Antibody substitutions against a BolA family regulator

The target is a BolA family transcriptional regulator from Pseudomonadota: MNNDKLISEVKELLSKRFNTTRIEIIDDSENHVGHSGNSGGAHLNLEIVSVDFEGLSRVERHKFIYKCLDGFIPVKIHALKVLALSPSEL

The starting antibody Fv, with heavy (H:) and light (L:) chains each numbered sequentially, is: VH: EVKLEESGGGLVQPGGSMKLSCATSGFDFEFFWVDWVRQSPEKGLEWVAEILNKDGNYATYYAESVKGRFTISRDDSKRRVYLQMNTLRAEDTGIYYCTGGQSKVRIFQYWGQGTLVTVSA VL: DVVMTQTPLSLPVSLGNQASISCRSSQSLLDSKGKSELHWYLQKPGQSPKLLIYKASIRYSGVPDRFSGSGSGTDFTLKISRVEAEDLGVYFCSQGLQRSVTFGSGTKLEIK

Predicted structure:
């Protein structure tokens, strides 16, 4: 399964939407191969650092990220694990 | 690309009224808190007012120097913020900037170009 | 009211030299997490202010690393290690500890 194009599209969309200093996406899809009923959607681990997250709770950060990616979830991105940080938290 | 554009400034006599508008684009306006900040040679930069988003129940806050005279409001369907200024005084003269962001830290990430308000007899 | 005092008010500098700007607050700007809510803006001629540094030392996106901020509590410094022509303008500090943000009077950086 090659998700390189999907990952590029996700990174481009996130960097357009958020003022980021770091975006890292790890494709975890191979750990979920063989699940009965798996449609082939990606399993991605996202780490994102943005000034836009300063002062926001984890729930608020996740809400913004999921809204940004709503055209990809749940079909192209079957599962998304998010670590969203602000620069002041590093 | 985030854009903020102010309009509505001009010349007004003391005691008069004026309404400023801030047109916004390039972001999810529903998540933004919006502030007005003004600038004059005499006082430099001064925060004026803030309006929170829907999740913040559209709460409004004002600098003491303008409280009771100015009203901030927003129309999310038009992606606009307004500043109604009543009972204007000479010390209200300045360039008025619309600023915004979704951060809850008190930083001003995005600024419009400003609109000049001159209160003079 | 938190009073922000900047020095100097005018700072002429030759290109390539270091510039240093001071900001002092009338009370501590430390928040509950031990971070100083002190922010720096640059207003270039004919432009609106732009965020440069926030929380005393964090560079905003796109800000060159020749800009650095330091200090804590009440005393803060902005340094430009090698001044370039595009650095010309007025530098403002602000406190963001209170909802009612207050700004310093500004430091005008002038290129000789």

All structures and binding effects here are computed, not measured, and may be mistaken.

Which direction does predicted binding move with H:Q102H, L:K55I and L:Y60G? H:Q102 lies against the target's D52 and F64, L:K55 meets S88, and L:Y60 touches V51 and hydrogen-bonds to N19.

Result: Downward. The histidine adds contact with the target's F18, but the isoleucine only grazes the surface and the glycine loses touch. The light-chain losses may outweigh the gains.

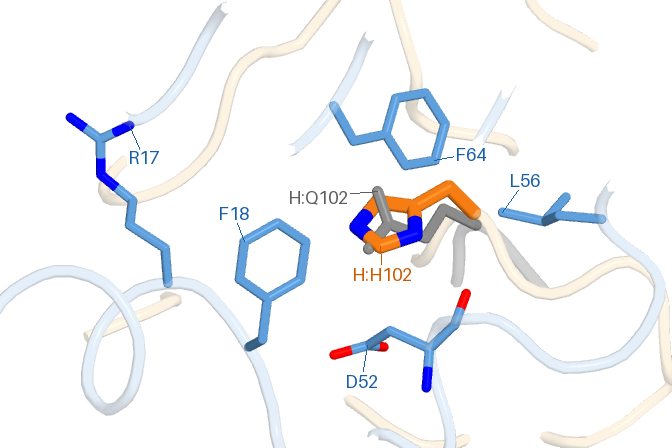
H:Q102H near target F18, D52 and F64, with the old side chain gray, the new orange and target residues blue. Each close-up shows one of several predicted models, with close polar atoms joined by dashes; the description keeps to bonds found in a majority of the models.

With H:F27Y, at a CDR-H1 position lacking steady target contact, is the binder predicted to become less sticky?

Result: No, about equally sticky, so the starting design stays. The tyrosine only brushes the target's R17 and D52, probably too lightly to matter.

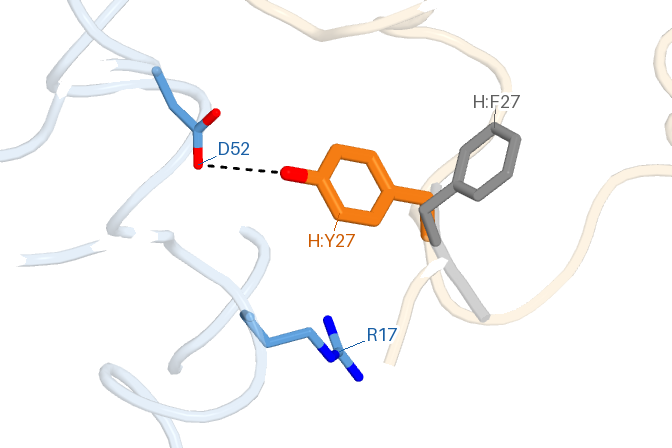
H:F27Y near target R17 and D52.

What would you expect from H:Q109Y, which replaces a CDR-H3 glutamine hydrogen-bonded to the target's D52?

Result: Expect weaker binding, likely. The tyrosine rests against V51 and bonds to its backbone, but the D52 bond goes, as does the backbone bond from H:K104 to E54. The ring may nudge the loop out of place.

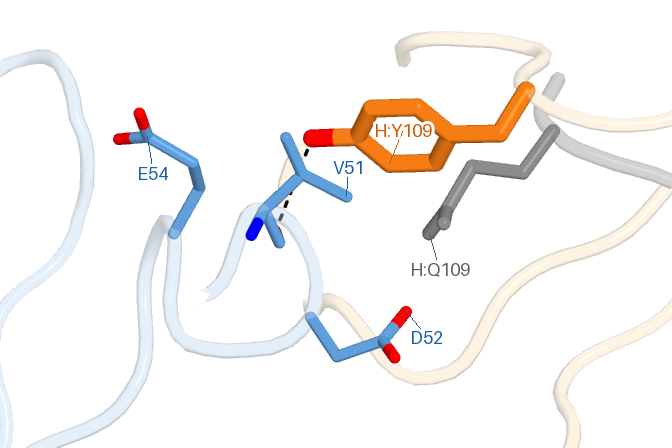
H:Q109Y near target V51, D52 and E54.

Where does predicted binding go with H:D55Y, H:K104Y and H:Y110L? H:D55 forms a salt bridge with the target's K63, and H:Y110 skims N19 and D52. H:K104 pairs with E60, lies along G55 and L56, and bonds backbone to backbone with E54.

Result: Sharply downward. The mutant has no reliable modelled position on the target. Removing the charged partners of K63 and E60 together is a plausible cause.

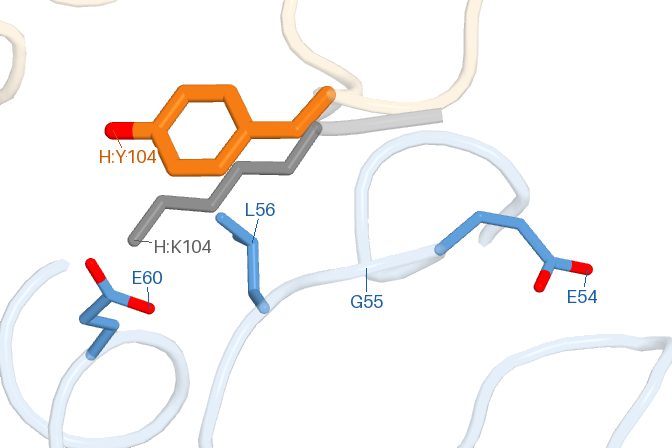
H:K104Y near target E54, G55, L56 and E60.

Do H:D28K, H:S103G and H:Q109L make the modelled binder less sticky? The original residues bond to the target's R17 (a salt bridge), E54 backbone and D52, respectively.

Result: Yes, much less sticky. The lysine pairs with D52, but the glycine and leucine make only glancing contact, and H:K104 loses its bonds to E54 and E60. A loosened CDR-H3 is the likely explanation.

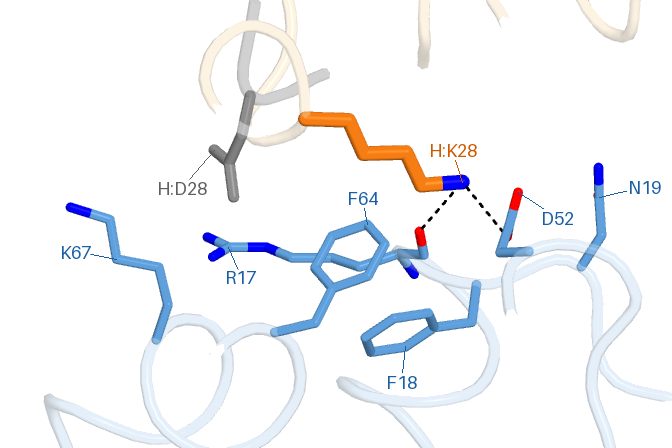
H:D28K near target R17, D52 and F64.

What should you expect from H:F27Y, H:Q102I and L:S61K? H:F27 has no steady partner, H:Q102 meets the target's D52 and F64, and L:S61 hydrogen-bonds to N19.

Result: Expect stronger binding, probably, and all three carry forward. The tyrosine bonds to the R17 backbone, the lysine to the T20 backbone, and the isoleucine adds F18 to its contacts. A greasy side chain plausibly suits F18 and F64, though its contribution is not isolated.

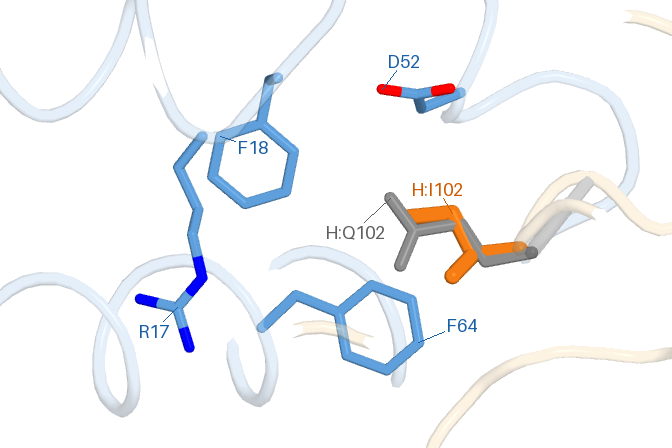
H:Q102I near target F18, D52 and F64.

Which way does predicted binding move with H:Y27D, H:F31E and L:Y60A? In the best design so far, H:Y27 holds the target's R17, H:F31 leans on F64 and K67, and L:Y60 meets N19 and V51.

Result: Steeply downward, with no dependable placement on the target. Losing these rings together probably strips away too much contact surface.

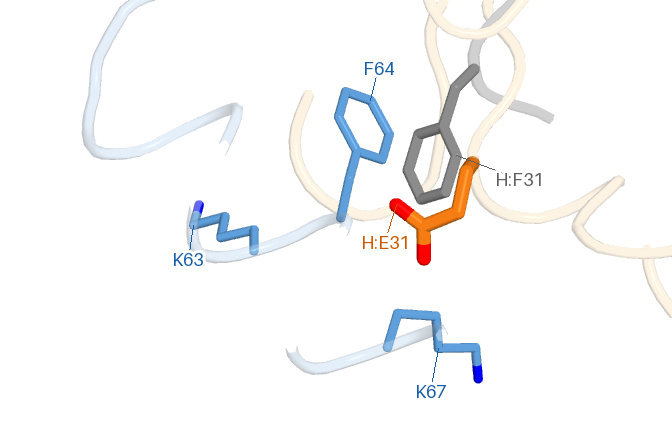
H:F31E near target K63, F64 and K67.

Is the binder predicted to be less sticky with H:F31D, H:I102L and H:S103F? H:F31 covers the target's F64 and K67, H:I102 touches F18, D52 and F64, and H:S103 touches D52 and bonds to the E54 backbone.

Result: Yes, far less. The aspartate pairs with R17 and K67, but the leucine keeps only D52, and the backbone of E54 loses its bonds to H:103 and H:K104. The new salt bridges apparently cannot offset a disturbed CDR-H3.

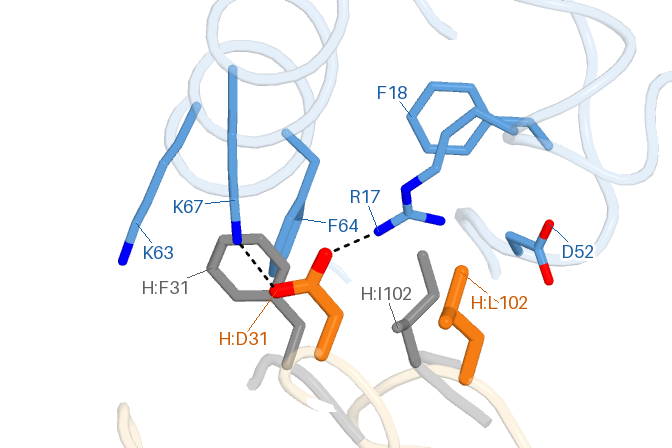
H:I102L and H:F31D near target R17, F18, D52, F64 and K67.

What would you expect from H:Q109Y on the best design so far, where the glutamine touches the target's V51 and bonds to D52?

Result: Expect weaker binding, likely. The tyrosine again trades the D52 bond for the V51 backbone, and H:K104 slips off G55. On its own, this seems a poor exchange.

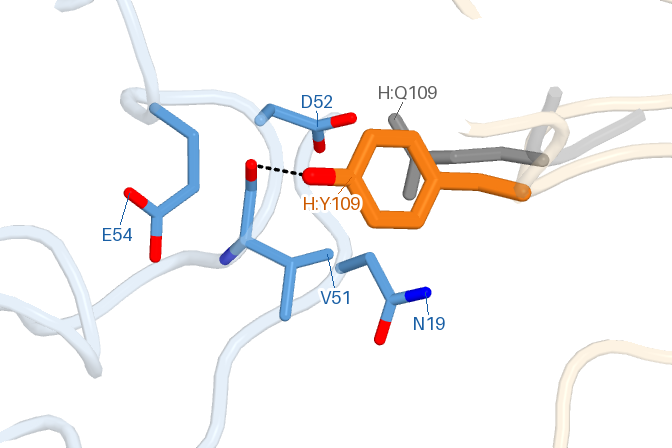
H:Q109Y near target V51, D52 and E54.

In which direction does H:I102K move predicted binding? The isoleucine sits against the target's F18, D52 and F64.

Result: Far downward. The lysine pairs with D52 and bonds to the R17 backbone, but leaves F18. Placing a charge in this partly aromatic site probably costs more than those bonds return.

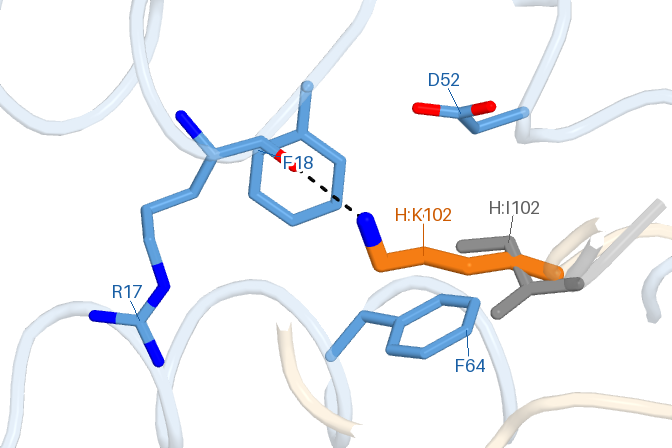
H:I102K near target R17, F18, D52 and F64.

Does modelled stickiness fall with H:Y27F, H:D28N and H:I102L? H:Y27 bonds to the target's R17 backbone, H:D28 now just grazes R17, and H:I102 meets F18, D52 and F64.

Result: Yes, it falls. The leucine keeps the same partners and the asparagine makes little contact. The phenylalanine reaches K67 and C68 but has no hydroxyl to bond with R17, which may explain part of the decline.

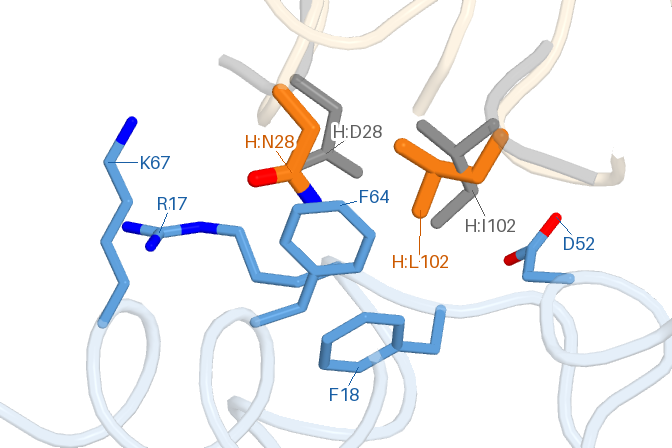
H:I102L and H:D28N near target R17, F18, D52 and F64.

What would you expect of H:D28R, H:F31M and L:Y54H? H:D28 brushes the target's R17, and H:F31 contacts F64 and K67. The framework residue L:Y54 lies against V51, E54 and P87 and hydrogen-bonds to E54.

Result: Expect much weaker binding, with no trustworthy bound arrangement. Arginine may be repelled by R17 and K67, and the other substitutions give up well-seated rings.

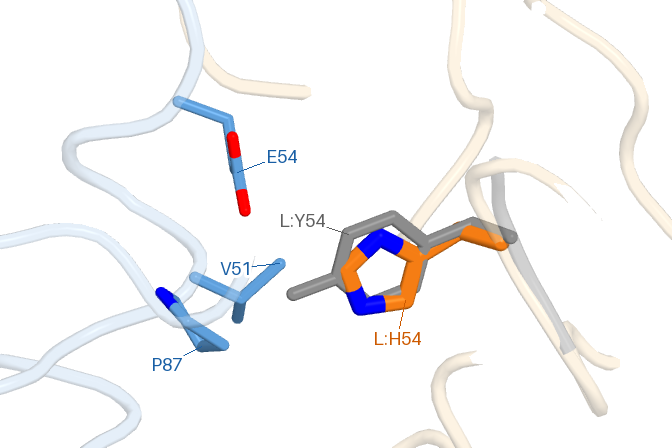
L:Y54H, laid onto the earlier design's pose, near target V51, E54 and P87.

Where does predicted binding head with H:F31Y, H:Y110F and L:I58M? H:F31 rests on the target's F64 and K67, H:Y110 skims N19 and D52, and L:I58 meets P87 and S88.

Result: Sharply downward. The tyrosine keeps the same partners, the phenylalanine loses touch, and the methionine retains only P87. These modest contact changes do not explain so large a drop.

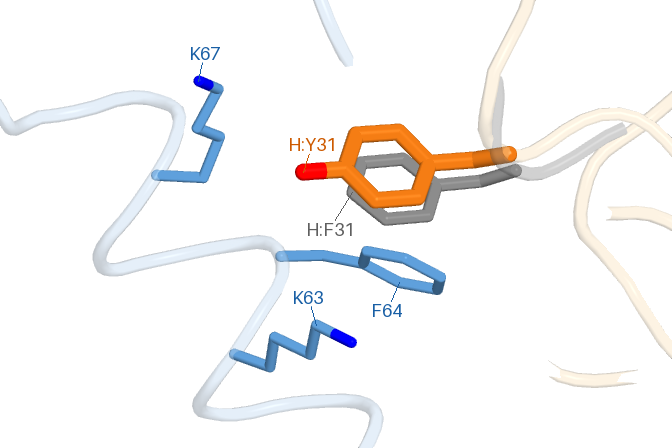
H:F31Y near target K63, F64 and K67.

With H:Y27F, H:W33R and H:I102L, does the modelled binder become less sticky? H:Y27 bonds to the target's R17, H:W33 has no steady target contact, and H:I102 touches F18, D52 and F64.

Result: Yes, less sticky. The R17 bond disappears, the leucine misses F64, and the arginine finds no partner. Branching close to the backbone may help isoleucine fit better than leucine here.

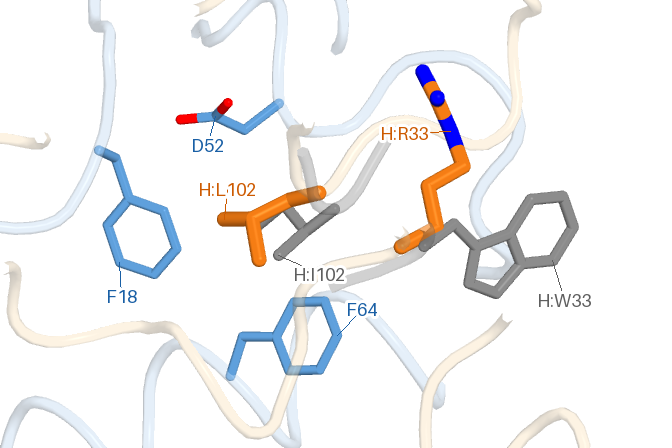
H:I102L and H:W33R with target F18, D52 and F64.

What would you expect from H:D28W, H:S103T and H:Q109Y? H:D28 grazes the target's R17, H:S103 touches D52 and bonds to the E54 backbone, and H:Q109 touches V51 and bonds to D52.

Result: Expect stronger binding, probably, and all three are kept. The tryptophan spreads across R17, F18, F64, K67 and C68 and bonds to the R17 backbone. The threonine preserves the E54 bond, the tyrosine bonds to the V51 backbone, and H:Y110 bonds to N19, though H:D55 loses K63. Since H:Q109Y alone is unfavorable, the broad tryptophan contact is a plausible, unproven source of the gain.

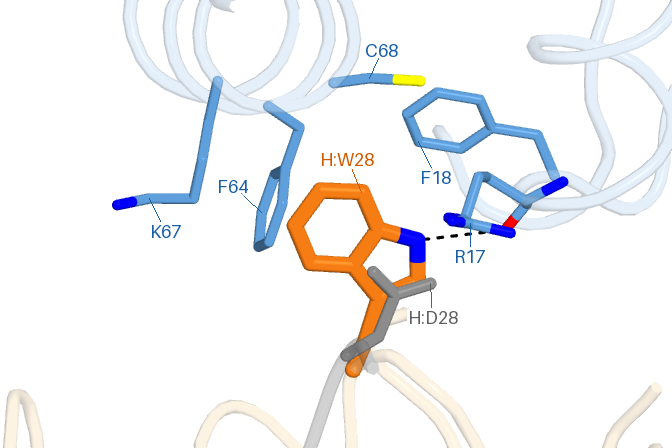
H:D28W near target R17, F18, F64, K67 and C68.

Which direction does predicted binding move with H:I107L, at a CDR-H3 position with no steady target contact?

Result: Upward, and the substitution stays. The leucine only brushes the target's V51, but H:Y109 gains a bond to D52 and L:K61 settles against T20, while L:Y60 leaves V51. The benefit is probably indirect, through a slight reseating of the loop.

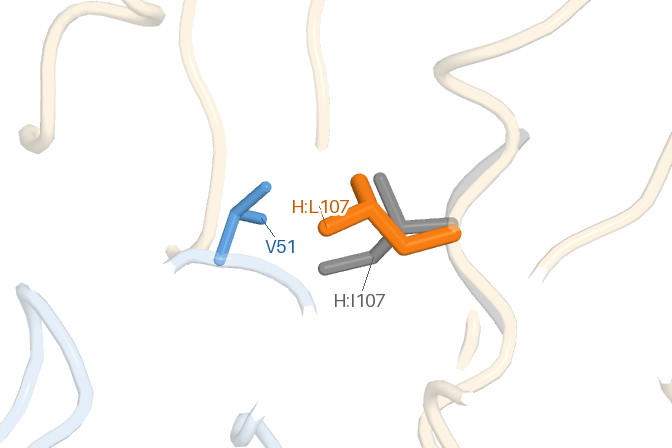
H:I107L near target V51.

The best design overall, predicted to bind far better than the start, carries H:F27Y, H:D28W, H:Q102I, H:S103T, H:I107L, H:Q109Y and L:S61K: VH: EVKLEESGGGLVQPGGSMKLSCATSGYWFEFFWVDWVRQSPEKGLEWVAEILNKDGNYATYYAESVKGRFTISRDDSKRRVYLQMNTLRAEDTGIYYCTGGITKVRLFYYWGQGTLVTVSA VL: DVVMTQTPLSLPVSLGNQASISCRSSQSLLDSKGKSELHWYLQKPGQSPKLLIYKASIRYKGVPDRFSGSGSGTDFTLKISRVEAEDLGVYFCSQGLQRSVTFGSGTKLEIK

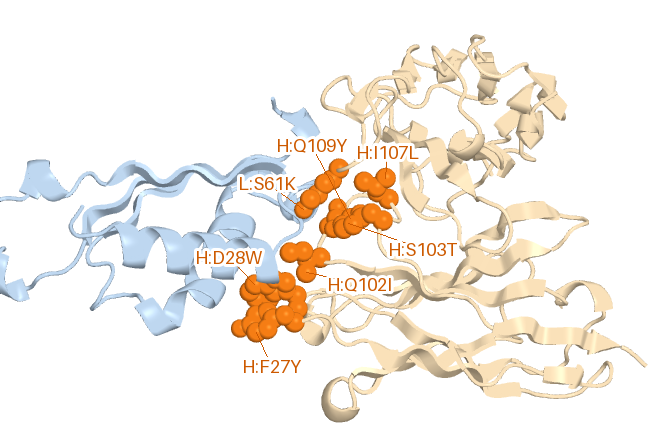
The final complex, with the target pale blue, the binder pale orange and changed side chains as orange spheres.

What does this target want from a binder? The predictions favor large, mostly nonpolar side chains over its R17, F18, F64 and K67 patch: tyrosine at H:27, tryptophan at H:28, phenylalanine at H:31 and isoleucine at H:102. Along the target's V51 to E60 stretch, they favor a small hydroxyl residue at H:103, lysine at H:104 and leucine at H:107, with tyrosine at H:109 helpful only alongside other changes, if at all. In the light chain, they favor keeping L:Y54 and L:I58 near P87, L:Y60 at N19 and L:K61 at T20, although these are never varied alone.

The predictions disfavor lysine at H:102 and mutants that put charge at H:31, remove contacting rings or break the backbone bonds to E54. A new salt bridge does not appear to make up for lost fit.